The starting design is a 70-residue minibinder of three helices, modelled against large ribosomal subunit protein uL10. All structures and binding effects described here come from computation, and none has been measured.

Target sequence: MNKDQKNEVIEALKEKFNQYNNFYVTNTESLTVAQVTKLRRICFDKNVEMKVAKNTLIKKALESIDSTKFTGVYESLNGVTALLFSENAKEPALIISSFRAESKGEKPVLKAAYIDSSIFVGDKELESLKTLKSKNDLIGEIIGLLQSPAKNVISGLNAGGKLASLVKALEERAQA

Starting binder sequence: SFYVELLREWLEILDLQERLARNRIVRRYIRMIKREVRRILREGGDYQSLVRLIDFFTRALERMERELRQ

Predicted complex (target, then binder):
Amino acid sequence: MNKDQKNEVIEALKEKFNQYNNFYVTNTESLTVAQVTKLRRICFDKNVEMKVAKNTLIKKALESIDSTKFTGVYESLNGVTALLFSENAKEPALIISSFRAESKGEKPVLKAAYIDSSIFVGDKELESLKTLKSKNDLIGEIIGLLQSPAKNVISGLNAGGKLASLVKALEERAQA
Amino acid sequence: SFYVELLREWLEILDLQERLARNRIVRRYIRMIKREVRRILREGGDYQSLVRLIDFFTRALERMERELRQ
Repeated sequence: MNKDQKNEVIEALKEKFNQYNNFYVTNTESLTVAQVTKLRRICFDKNVEMKVAKNTLIKKALESIDSTKFTGVYESLNGVTALLFSENAKEPALIISSFRAESKGEKPVLKAAYIDSSIFVGDKELESLKTLKSKNDLIGEIIGLLQSPAKNVISGLNAGGKLASLVKALEERAQA
Repeated sequence: SFYVELLREWLEILDLQERLARNRIVRRYIRMIKREVRRILREGGDYQSLVRLIDFFTRALERMERELRQ
């Protein structure tokens, strides 16, 4: 691969890293061609983009976006790497888990995930990633904590127009 | 970032709730929750810290409710 071809891959990767606020780093080593094809098909059906790339080019793309932000990911850039991108940050974890269950194997292995500035390292994090809450879910839980239980416990607060406005603004943010 | 802005808005709501709370037990728990939110904001708030904070807040409300029943 010459310098121009490497730069094209790096720029394509940067575009994907900027398009999504998250990505998964997986090890697909030892998967058969049939298994990789099946995994690609499942990803496609779930609107997950799967991209196999050289680790050095992945690192260069991430470093060019920010010199320090992704440092926790770099030790995971080893072996055969497939990147997974999704608008739903939980979906790649669900795909990995279901694929391994169906094949009764331990592949693909989760090496890392970057989710909105949080870095999850190691396959042990797969269960946590399967239960990720969306931004809308998090805001809904916060609203629930503030509205329903808080009203019952914080008596005399129902008349606050400012409080109602702040909760309403938070609700509108969740719908955006 | 999304998480930092969310935490600041949450803190603003908690500030108002503290000022409007008439019960000293309720006010004490709101202050405890606010301290945790501020600590996370100083550390730069992320997904994992927000999830832990929601859990902390839930448990704090449960303890507050038990104490109010005494």

The binder's first and third helices lie along a largely hydrophobic, helical stretch of the target. From helix 1, F2, L6, W10 and I13 cover a surface that includes target I139, I142, L146 and L166. From helix 3, L50, I54, F57 and L61 meet target L138, I142 and L145. Binder D46 and Y47 form hydrogen bonds with target S118, on a strand, and binder E9 makes a salt bridge with target R173. Each step mutates the binder and is compared with the baseline, the best design so far.

Should the A21M variant bind the target worse than the starting design?

Yes, it is predicted to bind worse. Binder A21 sits in a loop and only grazes target L157. Methionine rests on target V153 instead, and binder E9 gains a contact with target L170. These added contacts do not explain the decline, and A21 stays.

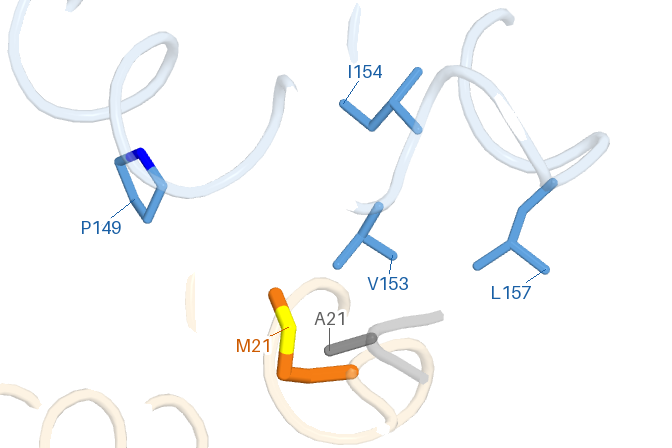
A21M is shown with the old side chain in gray, the new one in orange, and target P149, V153, I154 and L157 in blue. Each close-up shows one of several predicted models, with close polar atoms joined by dashes; the text counts only contacts that most of the models share.

Does L50Y strengthen the binder's hold on the target?

No, predicted binding gets weaker. Binder L50, in helix 3, lies against target L138, and the tyrosine variant cannot be placed reliably. A bulky ring with a polar tip may fit poorly in a space that suits leucine, so the baseline is unchanged.

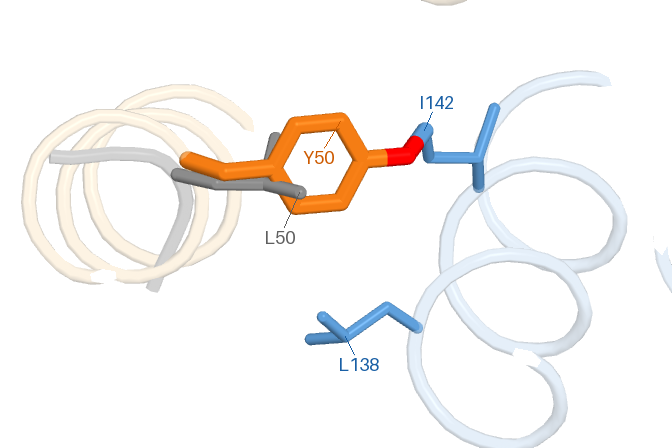
L50Y is shown beside target L138 and I142.

Which way is M64I predicted to shift affinity?

Downward; affinity is expected to drop. Binder M64, further along helix 3, makes only glancing contact with target V153. There is no dependable model of the variant's interface, but isoleucine branches close to the backbone and may fit this helix less easily than flexible methionine. M64 is kept.

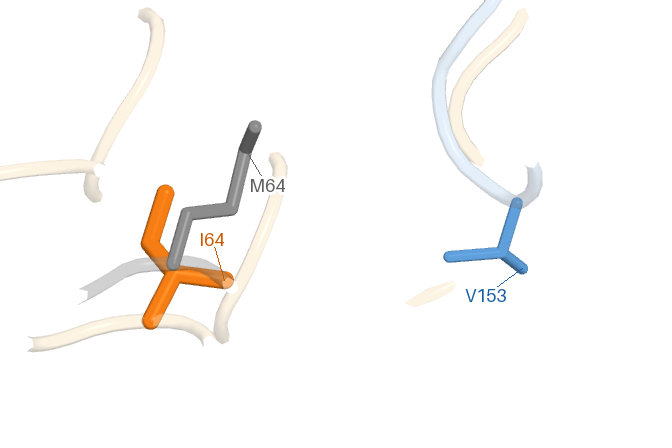
M64I is shown with target V153.

Is I13E a good idea or a bad idea for binding?

A bad idea, as predicted binding drops sharply. Binder I13, in helix 1, nestles against target L146 and L166. The variant has no trustworthy pose, plausibly because burying a charged carboxylate between two leucines is costly. The baseline retains I13.

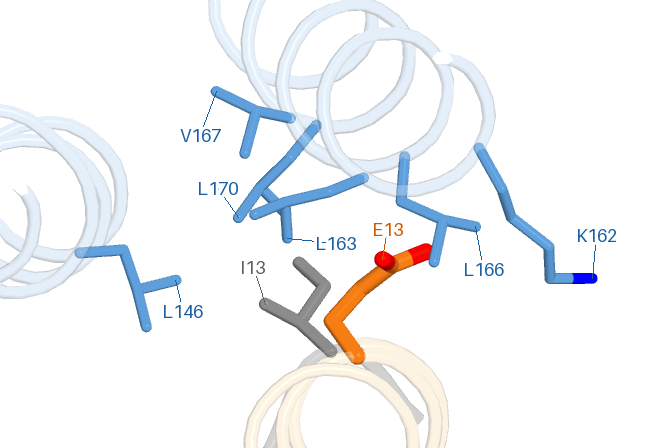
I13E is overlaid on the earlier design's pose, with target L146, K162, L163, L166, V167 and L170.

In which direction does V26I push binding?

Nowhere much; computed binding stays put. Binder V26, in helix 2, touches target V153 and I154, and isoleucine touches the same pair. The extra carbon seems to be tolerated without finding a new partner, and the mutation is not carried forward.

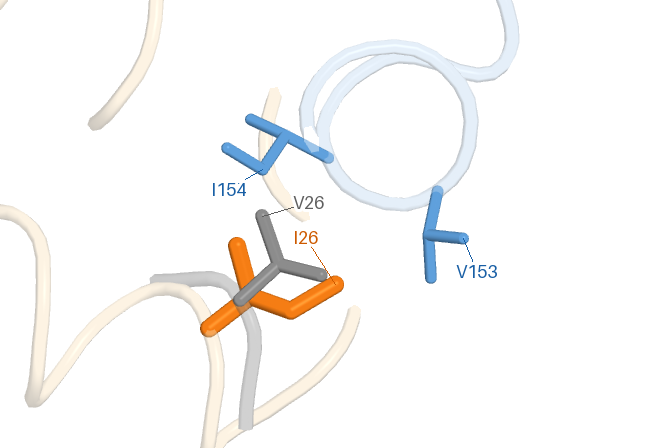
V26I is shown next to target V153 and I154.

Suppose Q48H were present: would this become a poorer binder?

No, it is predicted to be about as good as before. Binder Q48, early in helix 3, leans on target S118 and F120. Histidine keeps the F120 contact and forms a hydrogen bond to the backbone of target I119, while binder Y3 loses its hydrogen bond to target D116. The gains and losses may cancel, and Q48 remains.

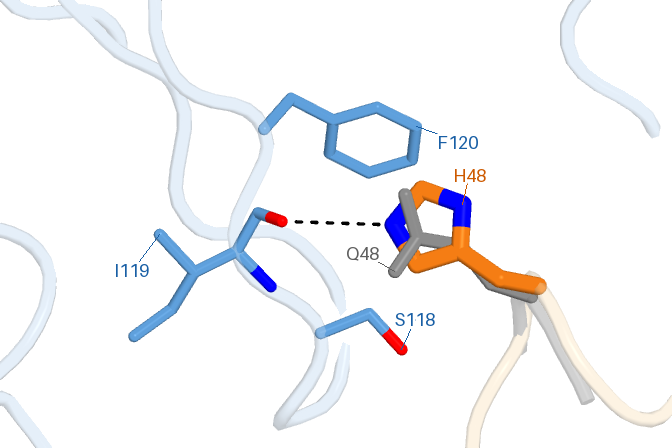
Q48H is shown with target S118, I119 and F120.

Should the A21P variant bind worse than the baseline?

Yes, the prediction is for weaker binding. Alanine's light touch on target L157 gives way to a complex too uncertain to interpret. Proline restricts the backbone and may distort this binder loop. A21 is kept, having fared better than both methionine and proline.

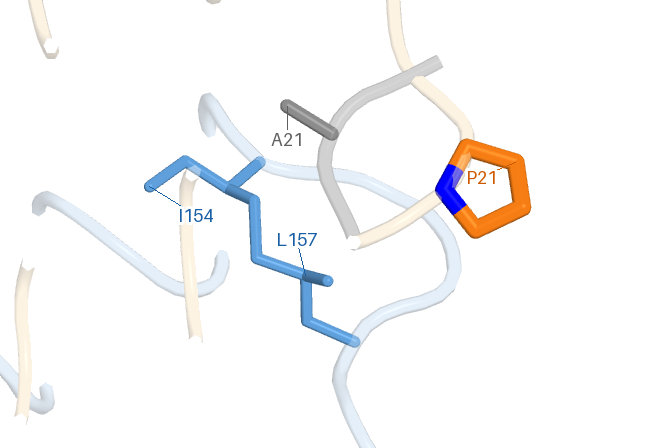
A21P is overlaid on the earlier design's pose, with target I154 and L157.

Do V51E and T58A together strengthen the binder's hold?

No, modelled binding weakens, and neither is kept. Both positions are in binder helix 3, where V51 brushes target L138 and T58 brushes target L145. The variant's placement is uncertain. A charge near leucine could be unfavorable, as could the smaller side chain at 58, but this step cannot separate the two.

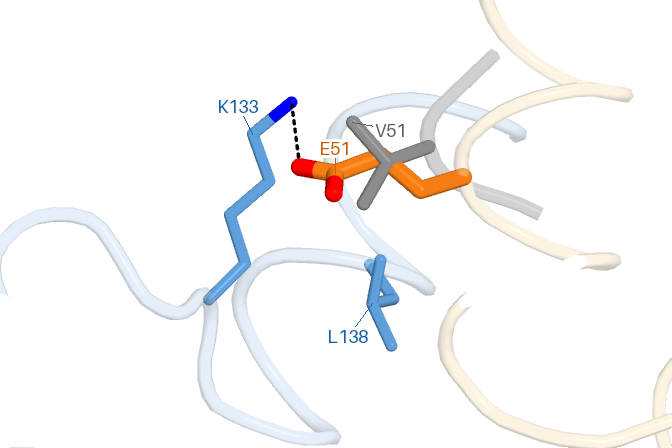
V51E is shown with target K133 and L138.

Which way should G45P move affinity for the target?

Upward; affinity is predicted to rise, and G45P enters the baseline. Neither glycine nor proline makes lasting contact with the target here, so contacts do not explain the gain. One possibility is that proline stiffens the loop leading into binder D46 and Y47, holding them ready to meet target S118.

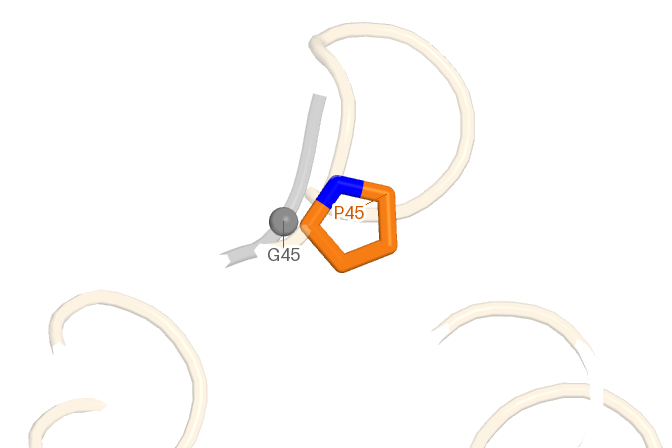
G45P is shown with no target residue close enough to draw.

What about E5R, good or bad for binding?

Neither, really, as predicted binding holds steady. Binder E5, in helix 1, lies against target R173, whereas arginine hardly reaches it. Reversing a charge beside a positive residue might seem costly, but this contact apparently contributes little. E5 stays.

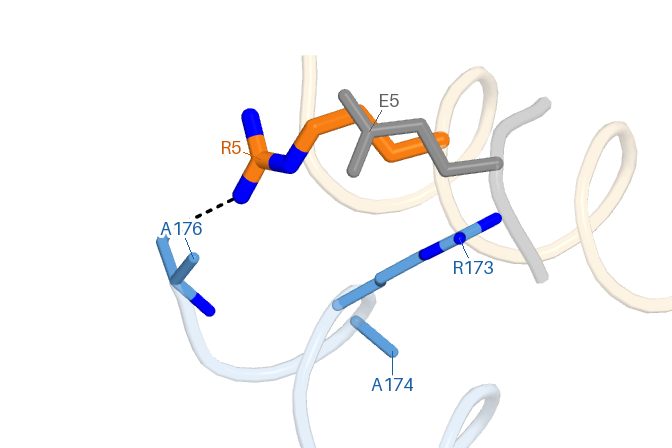
E5R is shown near target R173, A174 and A176.

In which direction does L50P push binding?

Steeply downward, according to the prediction. Leucine supplies a contact with target L138, and no reliable arrangement emerges with proline. Proline has less reach and lacks the backbone amide hydrogen used in helical hydrogen bonds, so it may disturb both the packing and binder helix 3. L50 is retained.

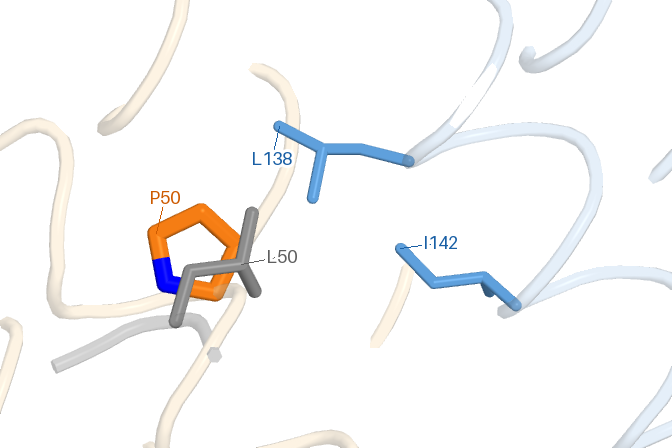
L50P is shown beside target L138 and I142.

With L16E in place, would the binder be a poorer one?

Yes, it is expected to be poorer. Binder L16, in helix 1, rests against target K162, and so does glutamate, but no salt bridge appears. Leucine may simply be a better match for the hydrocarbon stem of lysine and its nonpolar surroundings. The baseline keeps L16.

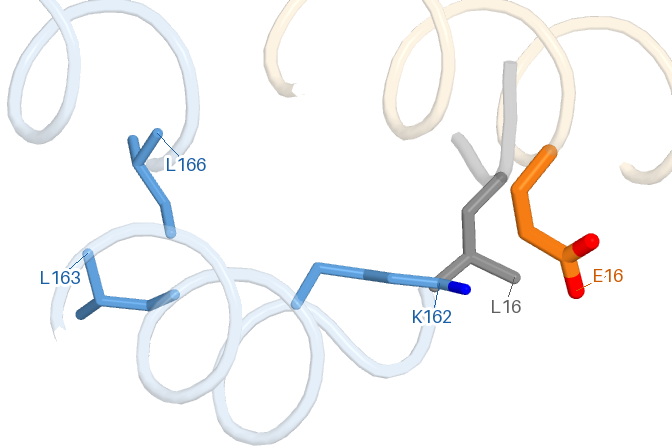
L16E is shown with target K162, L163 and L166.

Should the I54V variant bind the target less well than the baseline?

Yes, it is predicted to bind far worse. In the baseline, I54 of helix 3 presses on target I142 and L145. Valine, one carbon smaller, meets target E141 and L145 but misses I142. Binder L50 also loses target L138, while binder Y47 loses its packing against target K133 and gains a backbone hydrogen bond with target D116. The shorter side chain seems to loosen the central hydrophobic patch, and I54 stays.

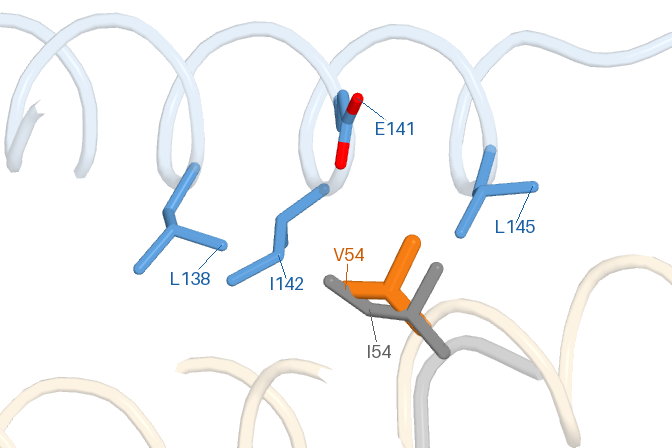
I54V is shown among target L138, E141, I142 and L145.

Does E9V tighten the binder's grip?

No, computed binding stays roughly where it was. Binder E9, in helix 1, touches target L170 and forms a salt bridge with target R173. Valine keeps only the L170 contact. Either the bridge is worth little or nonpolar packing makes up for it, and the baseline continues with E9.

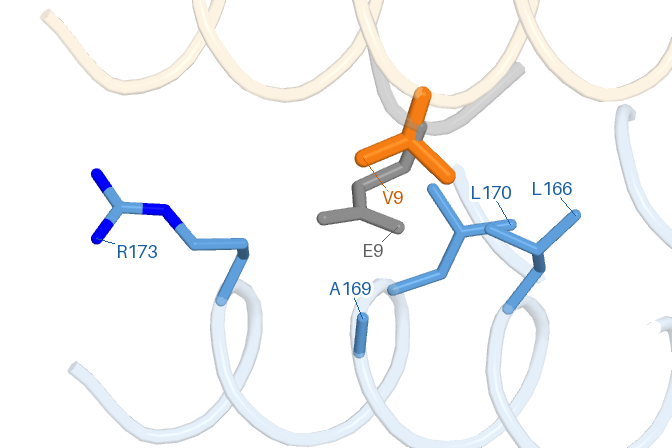
E9V is shown with target L166, A169, L170 and R173.

Which way is F2M expected to shift affinity?

Downward; predicted affinity falls. Binder F2, at the start of helix 1, lies on target K135 and I139, while methionine turns to target N21 and D116. Elsewhere, binder Y47 exchanges packing on target K133 for target I115 and adds a backbone hydrogen bond with target D116, and binder I54 gains target L138. These additions apparently fail to replace what the aromatic ring provides, so F2 is kept.

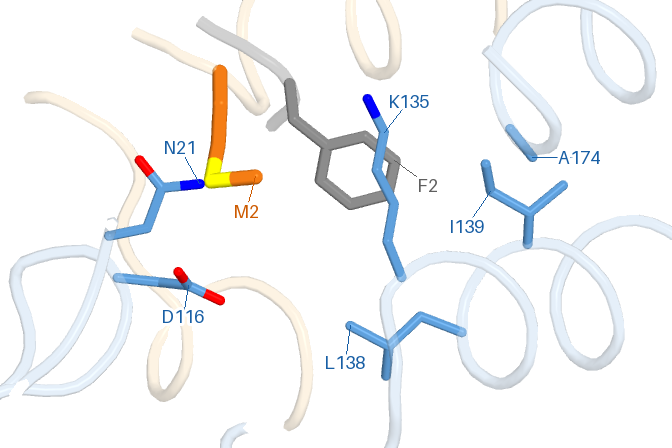
F2M is shown with target N21, D116, K135, L138, I139 and A174.

Is W10M a good idea or a bad one for binding?

A good idea, since predicted affinity rises, and W10M joins G45P in the baseline. Binder W10, in helix 1, contacts target I142 and L146. Methionine keeps only I142, while binder A21 now settles against target V153. A slimmer, more flexible side chain may let the binder seat itself better overall, even though it touches less of the target itself.

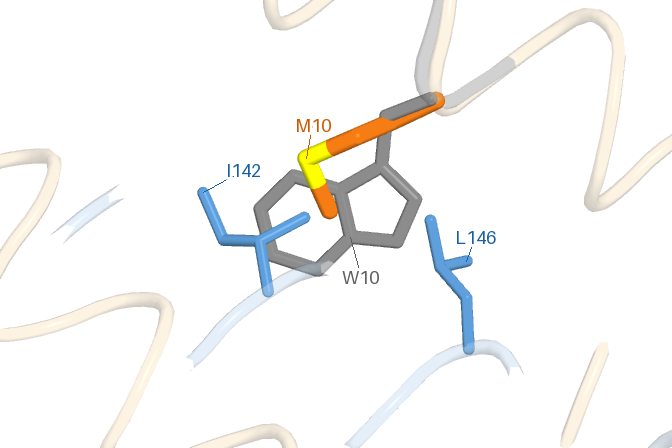
W10M is shown beside target I142 and L146.

In which direction do Y3M and L50I together push binding?

Upward in the prediction, and both are carried forward. In binder helix 1, methionine stays against target D116 but gives up the hydrogen bond that Y3 makes to it. In helix 3, L50 touches target L138 and I142, whereas isoleucine touches only L138. Binder Y47 gains a backbone-to-backbone hydrogen bond with target D116. The pair may improve the fit near the target's strand, but neither mutation can be credited alone.

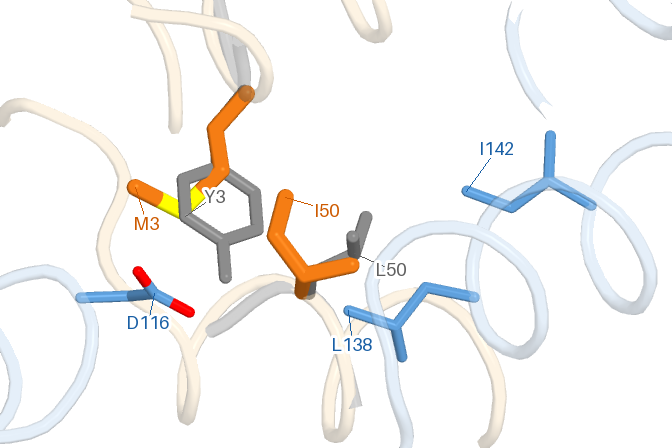
L50I and Y3M are shown with target D116, L138 and I142.

The best design of the series combines Y3M, W10M, G45P and L50I. It is predicted to bind far better than the starting design, and its interface is modelled with confidence.

Final binder sequence: SFMVELLREMLEILDLQERLARNRIVRRYIRMIKREVRRILREGPDYQSIVRLIDFFTRALERMERELRQ

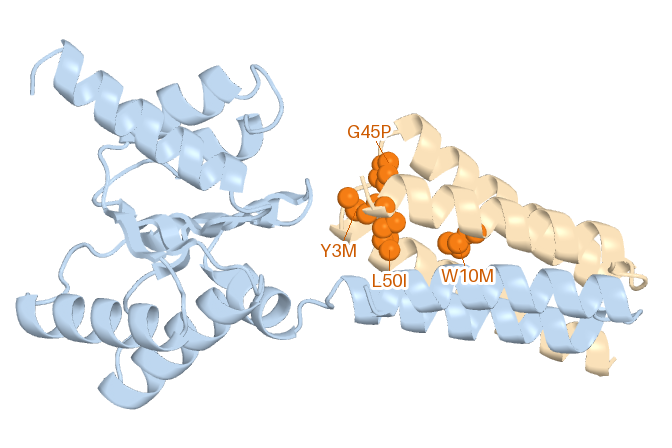
The whole final complex is shown with the target in pale blue, the binder in pale orange, and side chains that differ from the start as orange spheres.

What, then, does this target want from a binder?

The predictions favor closely fitted hydrophobic side chains along helices 1 and 3. The strongest cases are binder I13, against target L146, L166 and V167, and binder I54, against target I142 and L145, where even trimming to valine carries a large predicted cost. Binder position 50 suits a branched aliphatic residue against target L138, either leucine or, alongside M3, isoleucine. Leucine is favored at binder position 16, beside target K162. The preferred shape depends on the site: phenylalanine beats methionine at binder position 2, while methionine beats tryptophan at 10.

At the target's strand, the best model has binder D46, Y47 and Q48 hydrogen bonding to target S118, with proline favored just before them at 45. There is more latitude at binder positions 5, 9, 26 and 48, where the replacements tried leave predicted binding about level. The predictions argue against glutamate at binder positions 13 and 16, tyrosine or proline at 50, methionine or proline at 21, isoleucine at 64, and the pairing of V51E with T58A.